The target is a fluoroacetyl-CoA-specific thioesterase-like domain-containing protein from Kosmotoga, possibly just one domain of it.

Target sequence: MKMKRIEEHQEIFVVDTNNPELRWEENPAGGALNLISSSGLMKLIHNCTYKIVEPLETPDTIFVVVESSIKHCSSAEIGVDVRIECEVTMTEKGTFSFKGKVFQEQRLVAVFSTVRQAVTLEYLGRKLSEET

Starting minibinder: GNAFFKSYDEAEEAFEKKLEKLLKNASLSKKELQKELAEKFSKQLKEKGFSEIEQAMILIRFLSEARKRYEQAQAAQAAAQ

Predicted complex (target, then binder):
């Protein structure tokens, strides 16, 4: 029982949304509503998941996003904090799976999943050279 | 079983003591704090015989707690002016 809980980590982030880069502006009517865009919300989610794994990075190994999805359940306003509830597990060596929910006050804004995978900077550098 | 929880409790107690000492050092940055804890407890968790998954997930738990405690201490210092 407790061993399963050790193999999972849950964390809650409360995030300020007073950043105009988060605003939904594809349609002028959206900008007038002062809503957070889908890409803005994903940026907040990625910032949170990175905070969890960043301390495990080394000078030559980083954890990059390789897969991400979001289901939008309701809108979210700029200027009101969002709460991001996140669960992380390591599904295999070097691979972290994140799942979670985004709330604004009591409203469910979104459900998300993200996978981050370890890559070496040496591998990325060699791969780019071979491809060019 | 019982050996697992004793080993975890020992590691957690050591982590709390080390974190408290490090938080008193006003010259440490959040990154330096987490790096020092990561180096120390990566070794300790491996020596205690945790699996690779357990080592990583326990370390994440410890380092996330350190981040939160550091941020709380910084916020309290800013409020006190």
């Amino acid at each position: 029982m407790k061993m399963k809980r050790i193999e999972e980590h849950q964390e809650i982030f409360v995030v300020d949304t007073n950043n105009p880069e988060l605003r939904w502006e594809e349609n002028p009517a959206g900008g007038a509503l002062n809503l957070i865009s889908s890409s803005g919300l994903m940026k907040l989610i990625h910032n949170c998941t990175y905070k969890i794994v960043e301390p495990l990075e080394t000078p030559d190994t980083i954890f990059v996003v390789v897969e991400s999805s979001i289901k939008h359940c309701s809108s979210a306003e700029i200027g009101v904090d969002v709460r991001i509830e996140c669960e992380v597990t390591m599904t295999e060596k070097g691979t972290f799976s994140f799942k979670g929910k985004v709330f604004q006050e009591q409203r469910l804004v979104a459900v998300f999943s993200t996978v981050r995978q370890a890559v070496t900077l040496e591998y990325l550098g060699r791969k780019l050279s071979e491809e060019t | 079983g019982n050996a697992f929880f004793k080993s975890y409790d020992e590691a957690e107690e050591a982590f709390e003591k080390k974190l408290e000492k490090l938080l008193k050092n006003a010259s440490l940055s959040k990154k330096e704090l987490q790096k020092e804890l990561a180096e120390k407890f990566s070794k300790q968790l491996k020596e205690k015989g945790f699996s690779e998954i357990e080592q990583a997930m326990i370390l994440i738990r410890f380092l996330s707690e350190a981040r939160k405690r550091y941020e709380q201490a910084q916020a309290a210092q800013a409020a006190a002016q």

All structures and binding effects here come from calculation rather than measurement.

## Variant 1

What do Ile58Met and Arg67Pro, both in the binder's third helix, do to the starting design?

Prediction: Computed binding is much weaker, so the start remains the current lead. Met58 still touches target Ile6, but Pro67 loses arginine's salt bridge to target Glu11 and hydrogen bond to the target's Lys51 backbone. Binder Ser64 also loses its hydrogen bonds, perhaps because proline distorts the helix.

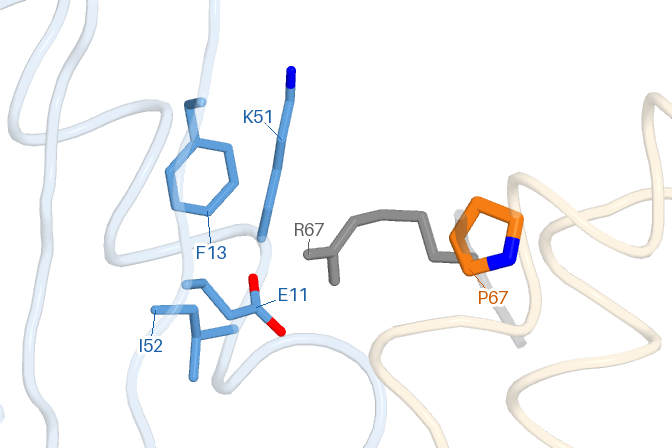
Arg67Pro near target Glu11 and Lys51, with the old side chain gray, the new one orange and target residues blue. The close-ups each come from a single predicted structure, whose polar contacts are dashed; a bond that most other predictions lack is treated as absent in the text.

## Variant 2

How does the design respond to Glu54Gln and Ala56Ile in the third helix?

Prediction: It ranks higher and becomes the current lead. Binder Glu54 had no lasting contact, whereas Gln54 lies against target Ile6 and hydrogen-bonds to target Glu7, plausibly because the charge repulsion is gone. The larger Ile56 keeps alanine's contact with target Met90 and reaches target Phe96 too. Either mutation, or both, could supply the gain.

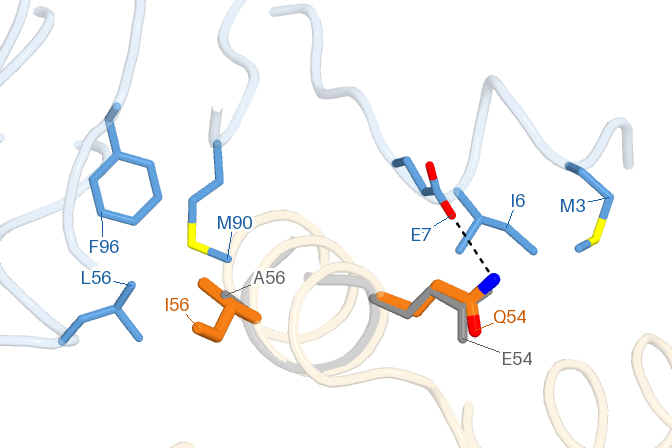
Ala56Ile and Glu54Gln with target Ile6, Glu7, Met90 and Phe96.

## Variant 3

What follows from Leu59Ile and Lys68Pro in the third helix?

Prediction: The calculation strongly disfavors the pair. Ile59 only grazes target Leu56, which leucine rested against. Pro68 gives up lysine's salt bridge to target Glu11 and hydrogen bond to the target's Ile12 backbone, and may also bend the helix.

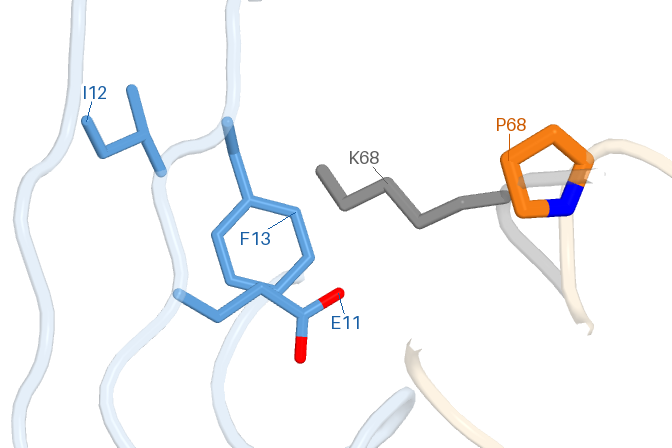
Lys68Pro beside target Glu11, Ile12 and Phe13.

## Variant 4

Where does a variant with Arg61Val and Ser64Asn, midway along the third helix, rank?

Prediction: Far below the current lead. Binder Arg61 hydrogen-bonded to the backbone of target Arg5 and Glu8; valine cannot, and leans on target His9 instead. Asn64 trades serine's bonds to target His9 and Glu11 for one to the target's Ile52 backbone. The new contacts apparently cannot replace the old polar network.

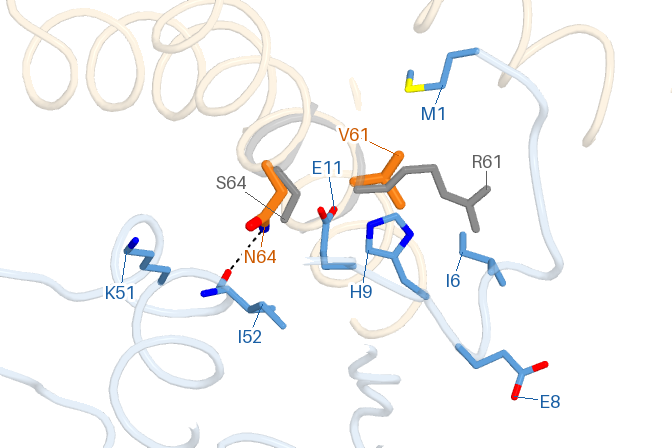
Arg61Val and Ser64Asn among target Glu8, His9, Glu11 and Ile52.

## Variant 5

What happens with Gln34Met in the second helix and Glu52Pro in the third?

Prediction: Predicted binding is weaker. Met34 meets target Pro55 just as glutamine did. Pro52 only brushes target Met90 and forfeits glutamate's salt bridge to target Lys93, the likelier cost.

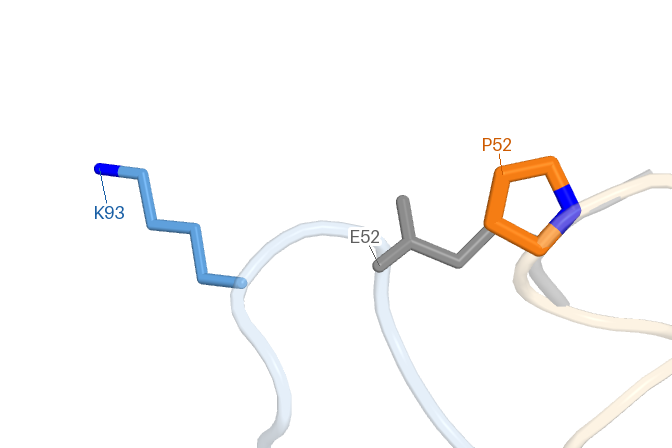
Glu52Pro next to target Lys93.

## Variant 6

How does the third helix take Ile60Thr and Lys68Asn?

Prediction: The variant ranks much lower, and its placement on the target is too uncertain to read new contacts. Binder Ile60 nestled against target His9, Leu56 and Phe96, a largely nonpolar patch that probably suits threonine less well. Asn68 lacks the charge that paired lysine with target Glu11.

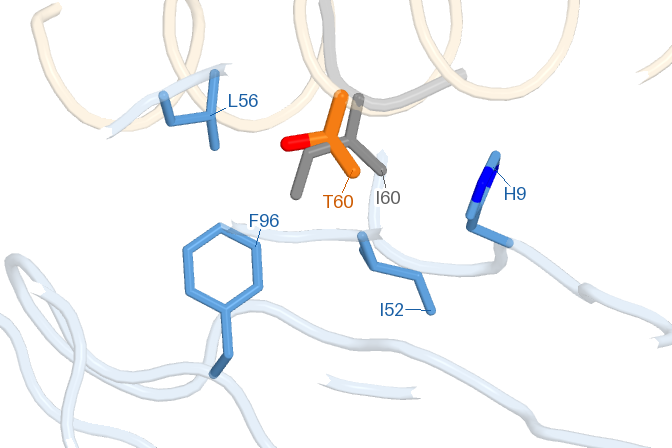
Ile60Thr with target His9, Leu56 and Phe96.

## Variant 7

What is the effect of Gln54Trp with Lys68Ala, both in the third helix?

Prediction: Modelled binding is much weaker. Trp54 keeps contact with target Ile6 but drops glutamine's hydrogen bond to target Glu7. Ala68 is too short to reach target Glu11 or Ile12. Polar links vanish at both sites, so the loss cannot be assigned to one.

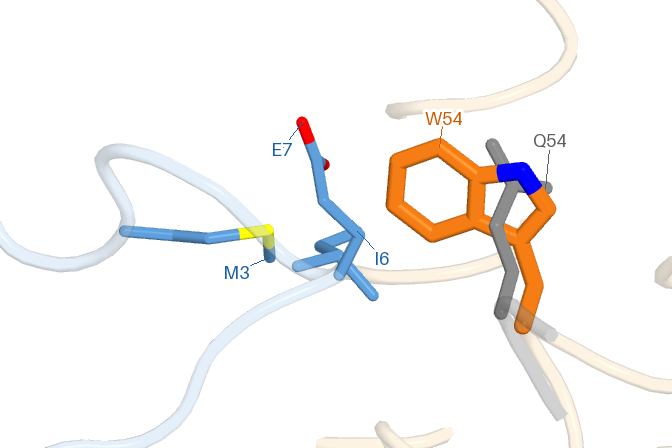
Gln54Trp near target Ile6 and Glu7.

## Variant 8

How do Phe5Met in the first helix and Arg67Gln in the third fare?

Prediction: They are heavily disfavored by the calculation. Met5 touches target Lys2 in place of phenylalanine's partners, target Met1 and Met3. Neutral Gln67 loses the salt bridge to target Glu11 and only skims target Lys51 and Pro55, suggesting that arginine's charge and reach matter even without a proline involved.

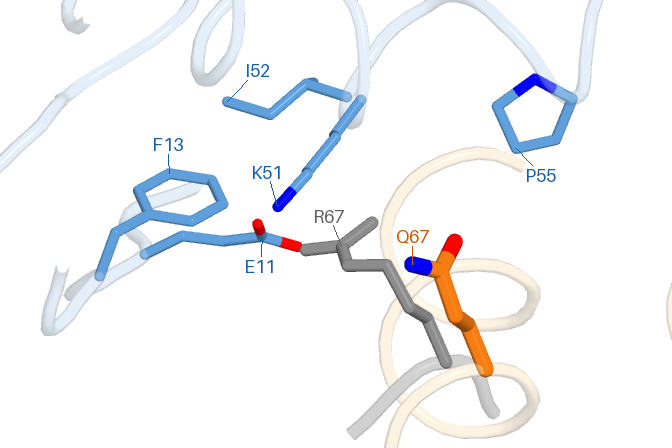
Arg67Gln with target Glu11, Lys51 and Pro55.

## Variant 9

What comes of Phe4Met in the binder's N-terminal loop and Ser64Leu in its third helix?

Prediction: The variant ranks far lower. Met4 retains little of phenylalanine's contact with target Met3 and Ile6. Leu64 touches target Glu11, Ile52 and Pro55 but cannot make serine's hydrogen bonds, and binder Arg67 switches its salt bridge from target Glu11 to target Glu54. Extra bulk at 64 may disturb this polar cluster.

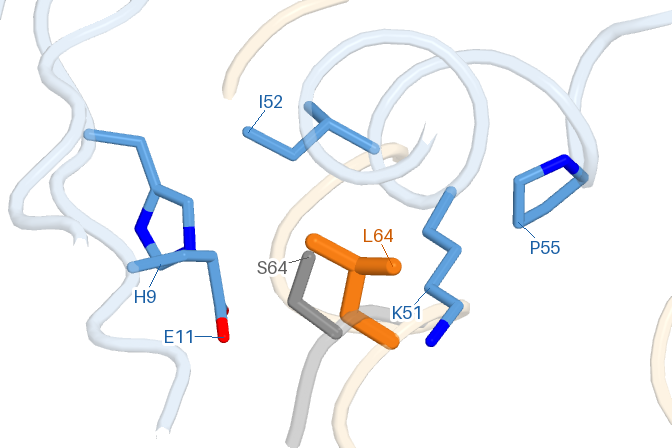
Ser64Leu among target His9, Glu11, Ile52 and Pro55.

## Variant 10

How does the calculation judge Phe4Tyr in the loop with Met57Val in the third helix?

Prediction: It disfavors them. Tyr4 holds no lasting contact with the target. Binder Met57 stretched from target Glu7 and Glu8 to target Val88, Thr89 and Met90, while the shorter valine reaches only target Ile6, Glu7 and Glu8. Binder Gln54 also lets go of target Glu7.

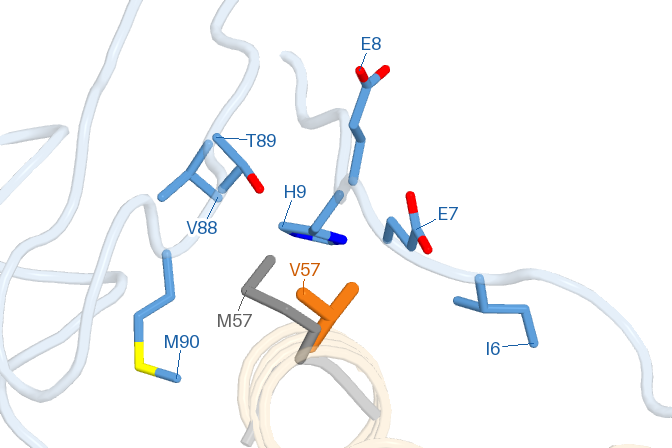
Met57Val with target Glu7, Glu8, Val88, Thr89 and Met90.

## Variant 11

What if Phe4Trp in the loop accompanies Arg67Gln in the third helix?

Prediction: Predicted binding is far weaker. Trp4 preserves the contacts with target Met3 and Ile6, while Gln67 keeps none of arginine's links to target Glu11 and Lys51. A second large drop with Arg67Gln points toward that mutation, although it is never tested alone.

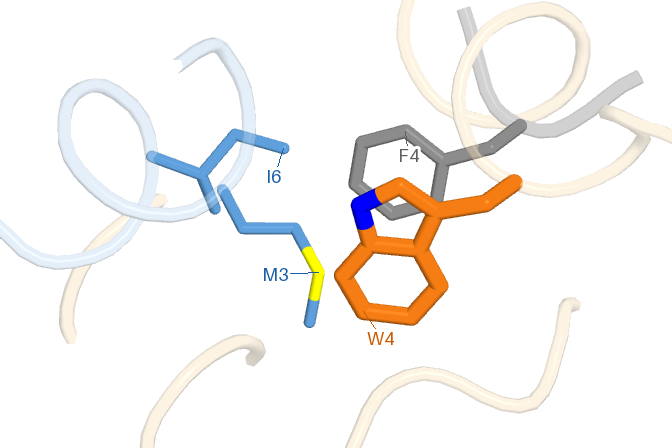
Phe4Trp beside target Met3 and Ile6.

## Variant 12

What do Phe5Gln in the first helix and Ala38Gly in the second bring?

Prediction: The ranking is essentially unchanged, and the current lead stays. Gln5 gives up target Met3 but still touches target Met1 and hydrogen-bonds to its backbone. Gly38 loses only a faint contact with target Pro55. Binder position 5 seems not to need an aromatic ring.

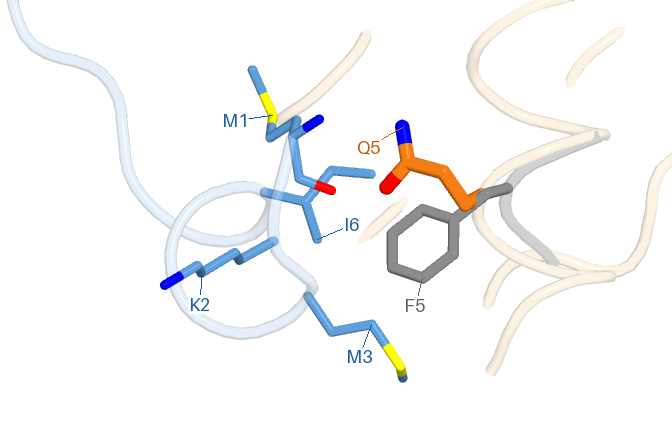
Phe5Gln near target Met1 and Met3.

## Variant 13

Where do Phe4Asp in the loop and Met57Leu in the third helix leave the design?

Prediction: It ranks lower. Asp4 leaves target Met3 and Ile6, and Leu57 keeps only target Glu7 of methionine's partners. As with valine, a branched side chain seems unable to follow methionine's path to target Val88, Thr89 and Met90.

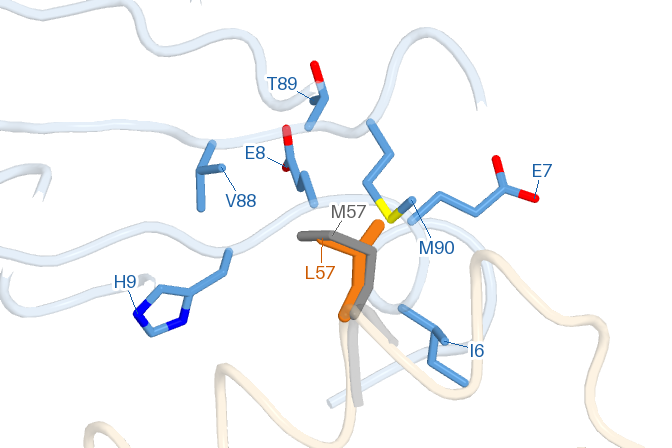
Met57Leu with target Glu7, Val88, Thr89 and Met90.

## Variant 14

What results from Glu52Lys and Arg61Ile in the third helix?

Prediction: Computed binding is much weaker. Lys52 replaces the salt bridge to target Lys93 with a like charge and makes no lasting contact. Ile61 rests against target Ile6 and His9 but cannot copy arginine's bonds to the target backbone. Both losses probably contribute.

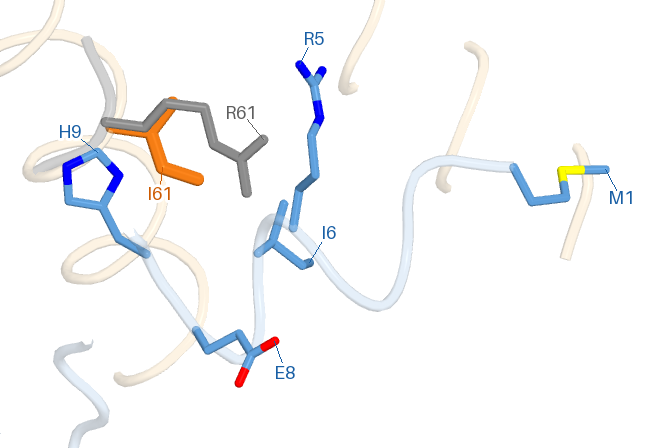
Arg61Ile among target Arg5, Ile6, Glu8 and His9.

## Variant 15

How does Phe4Asp in the loop do alongside Phe5Glu in the first helix?

Prediction: The calculation favors this variant, which becomes the current lead. Asp4 merely grazes target Met3 and loses target Ile6, while Glu5 keeps phenylalanine's contacts with target Met1 and Met3. These contacts do not explain the gain, though acidic residues can stabilize the start of a helix. The result suggests that Met57Leu was the liability in variant 13.

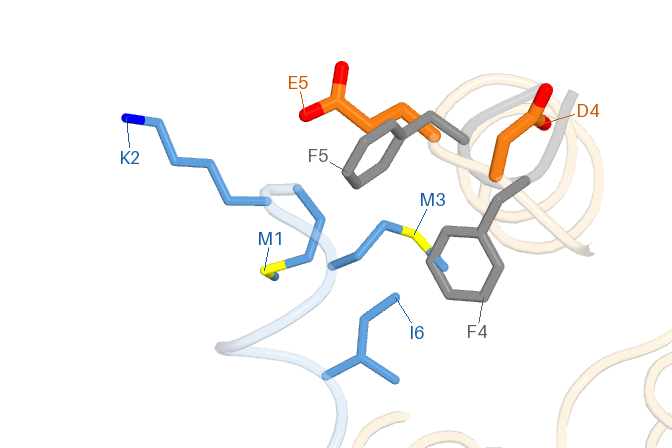
Phe4Asp and Phe5Glu near target Met1, Met3 and Ile6.

## Variant 16

What changes with Gln54Arg and Met57His in the third helix?

Prediction: The variant falls far below the current lead in rank. Arg54 turns glutamine's contact with target Glu7 into a salt bridge, and His57 hydrogen-bonds to the backbone of target Glu7 and Met90. However, methionine's contacts with target Glu8, Val88 and Thr89 disappear, and the new polar bonds apparently do not compensate.

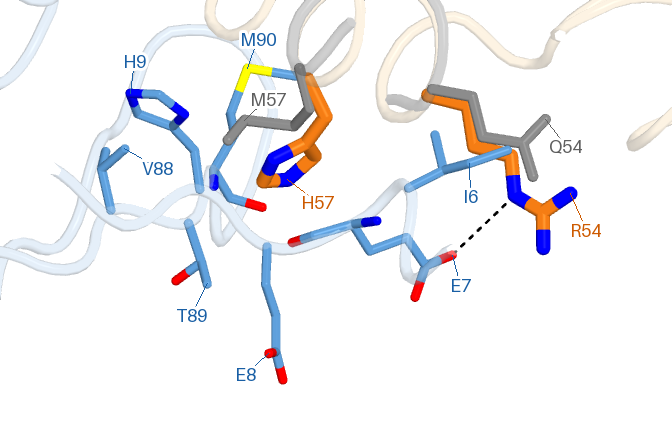
Met57His and Gln54Arg with target Glu7, Val88, Thr89 and Met90.

## Variant 17

How do Glu5Asp and Tyr8Asn in the first helix compare with the current lead?

Prediction: Predicted binding is weaker. The shorter Asp5 touches target Lys2 rather than target Met1 and Met3, and Asn8 keeps target Ile6 but loses tyrosine's contact with target Met1. Binder Arg61 also loses its bonds to the target backbone, so these residues may help position the target's N-terminus.

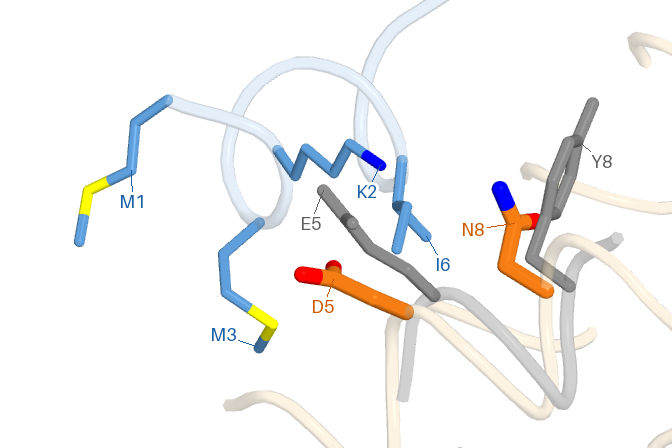
Tyr8Asn and Glu5Asp near target Met1, Lys2, Met3 and Ile6.

## What the target wants

Variant 15 is the best design overall. It carries Phe4Asp, Phe5Glu, Glu54Gln and Ala56Ile, and ranks far above the start with a confidently modelled interface.

Final sequence: GNADEKSYDEAEEAFEKKLEKLLKNASLSKKELQKELAEKFSKQLKEKGFSEIQQIMILIRFLSEARKRYEQAQAAQAAAQ

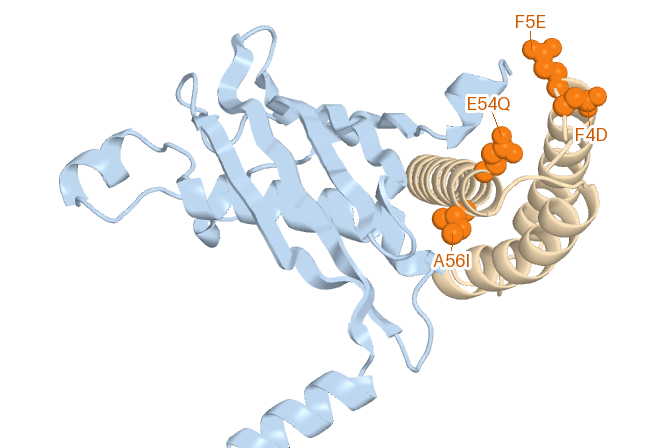
The final complex, with the target pale blue, the binder pale orange and side chains that differ from the start as orange spheres.

Mutations came in pairs, so preferences at single positions are inferred. The predictions favor an interface carried by the binder's third helix. Its nonpolar part uses Ile56 and Ile60 against target Phe96, Leu59 against target Leu56, and a long, unbranched Met57 reaching target Val88 and Thr89.

Around these, the predictions favor specific polar partners: binder Glu52 for target Lys93, neutral Gln54 beside target Glu7, Arg61 for the backbone of target Arg5 and Glu8, a small Ser64 bonding to target His9 and Glu11, and positive Arg67 and Lys68 near target Glu11. Toward the binder's N-terminus, they favor Asp4 with Glu5 over two phenylalanines, and retaining Tyr8 against target Met1 and Ile6.

The calculations argue against proline in the third helix, branched or ring side chains at binder position 57, larger ones at 64, and removing the charge at 52, 61, 67 or 68.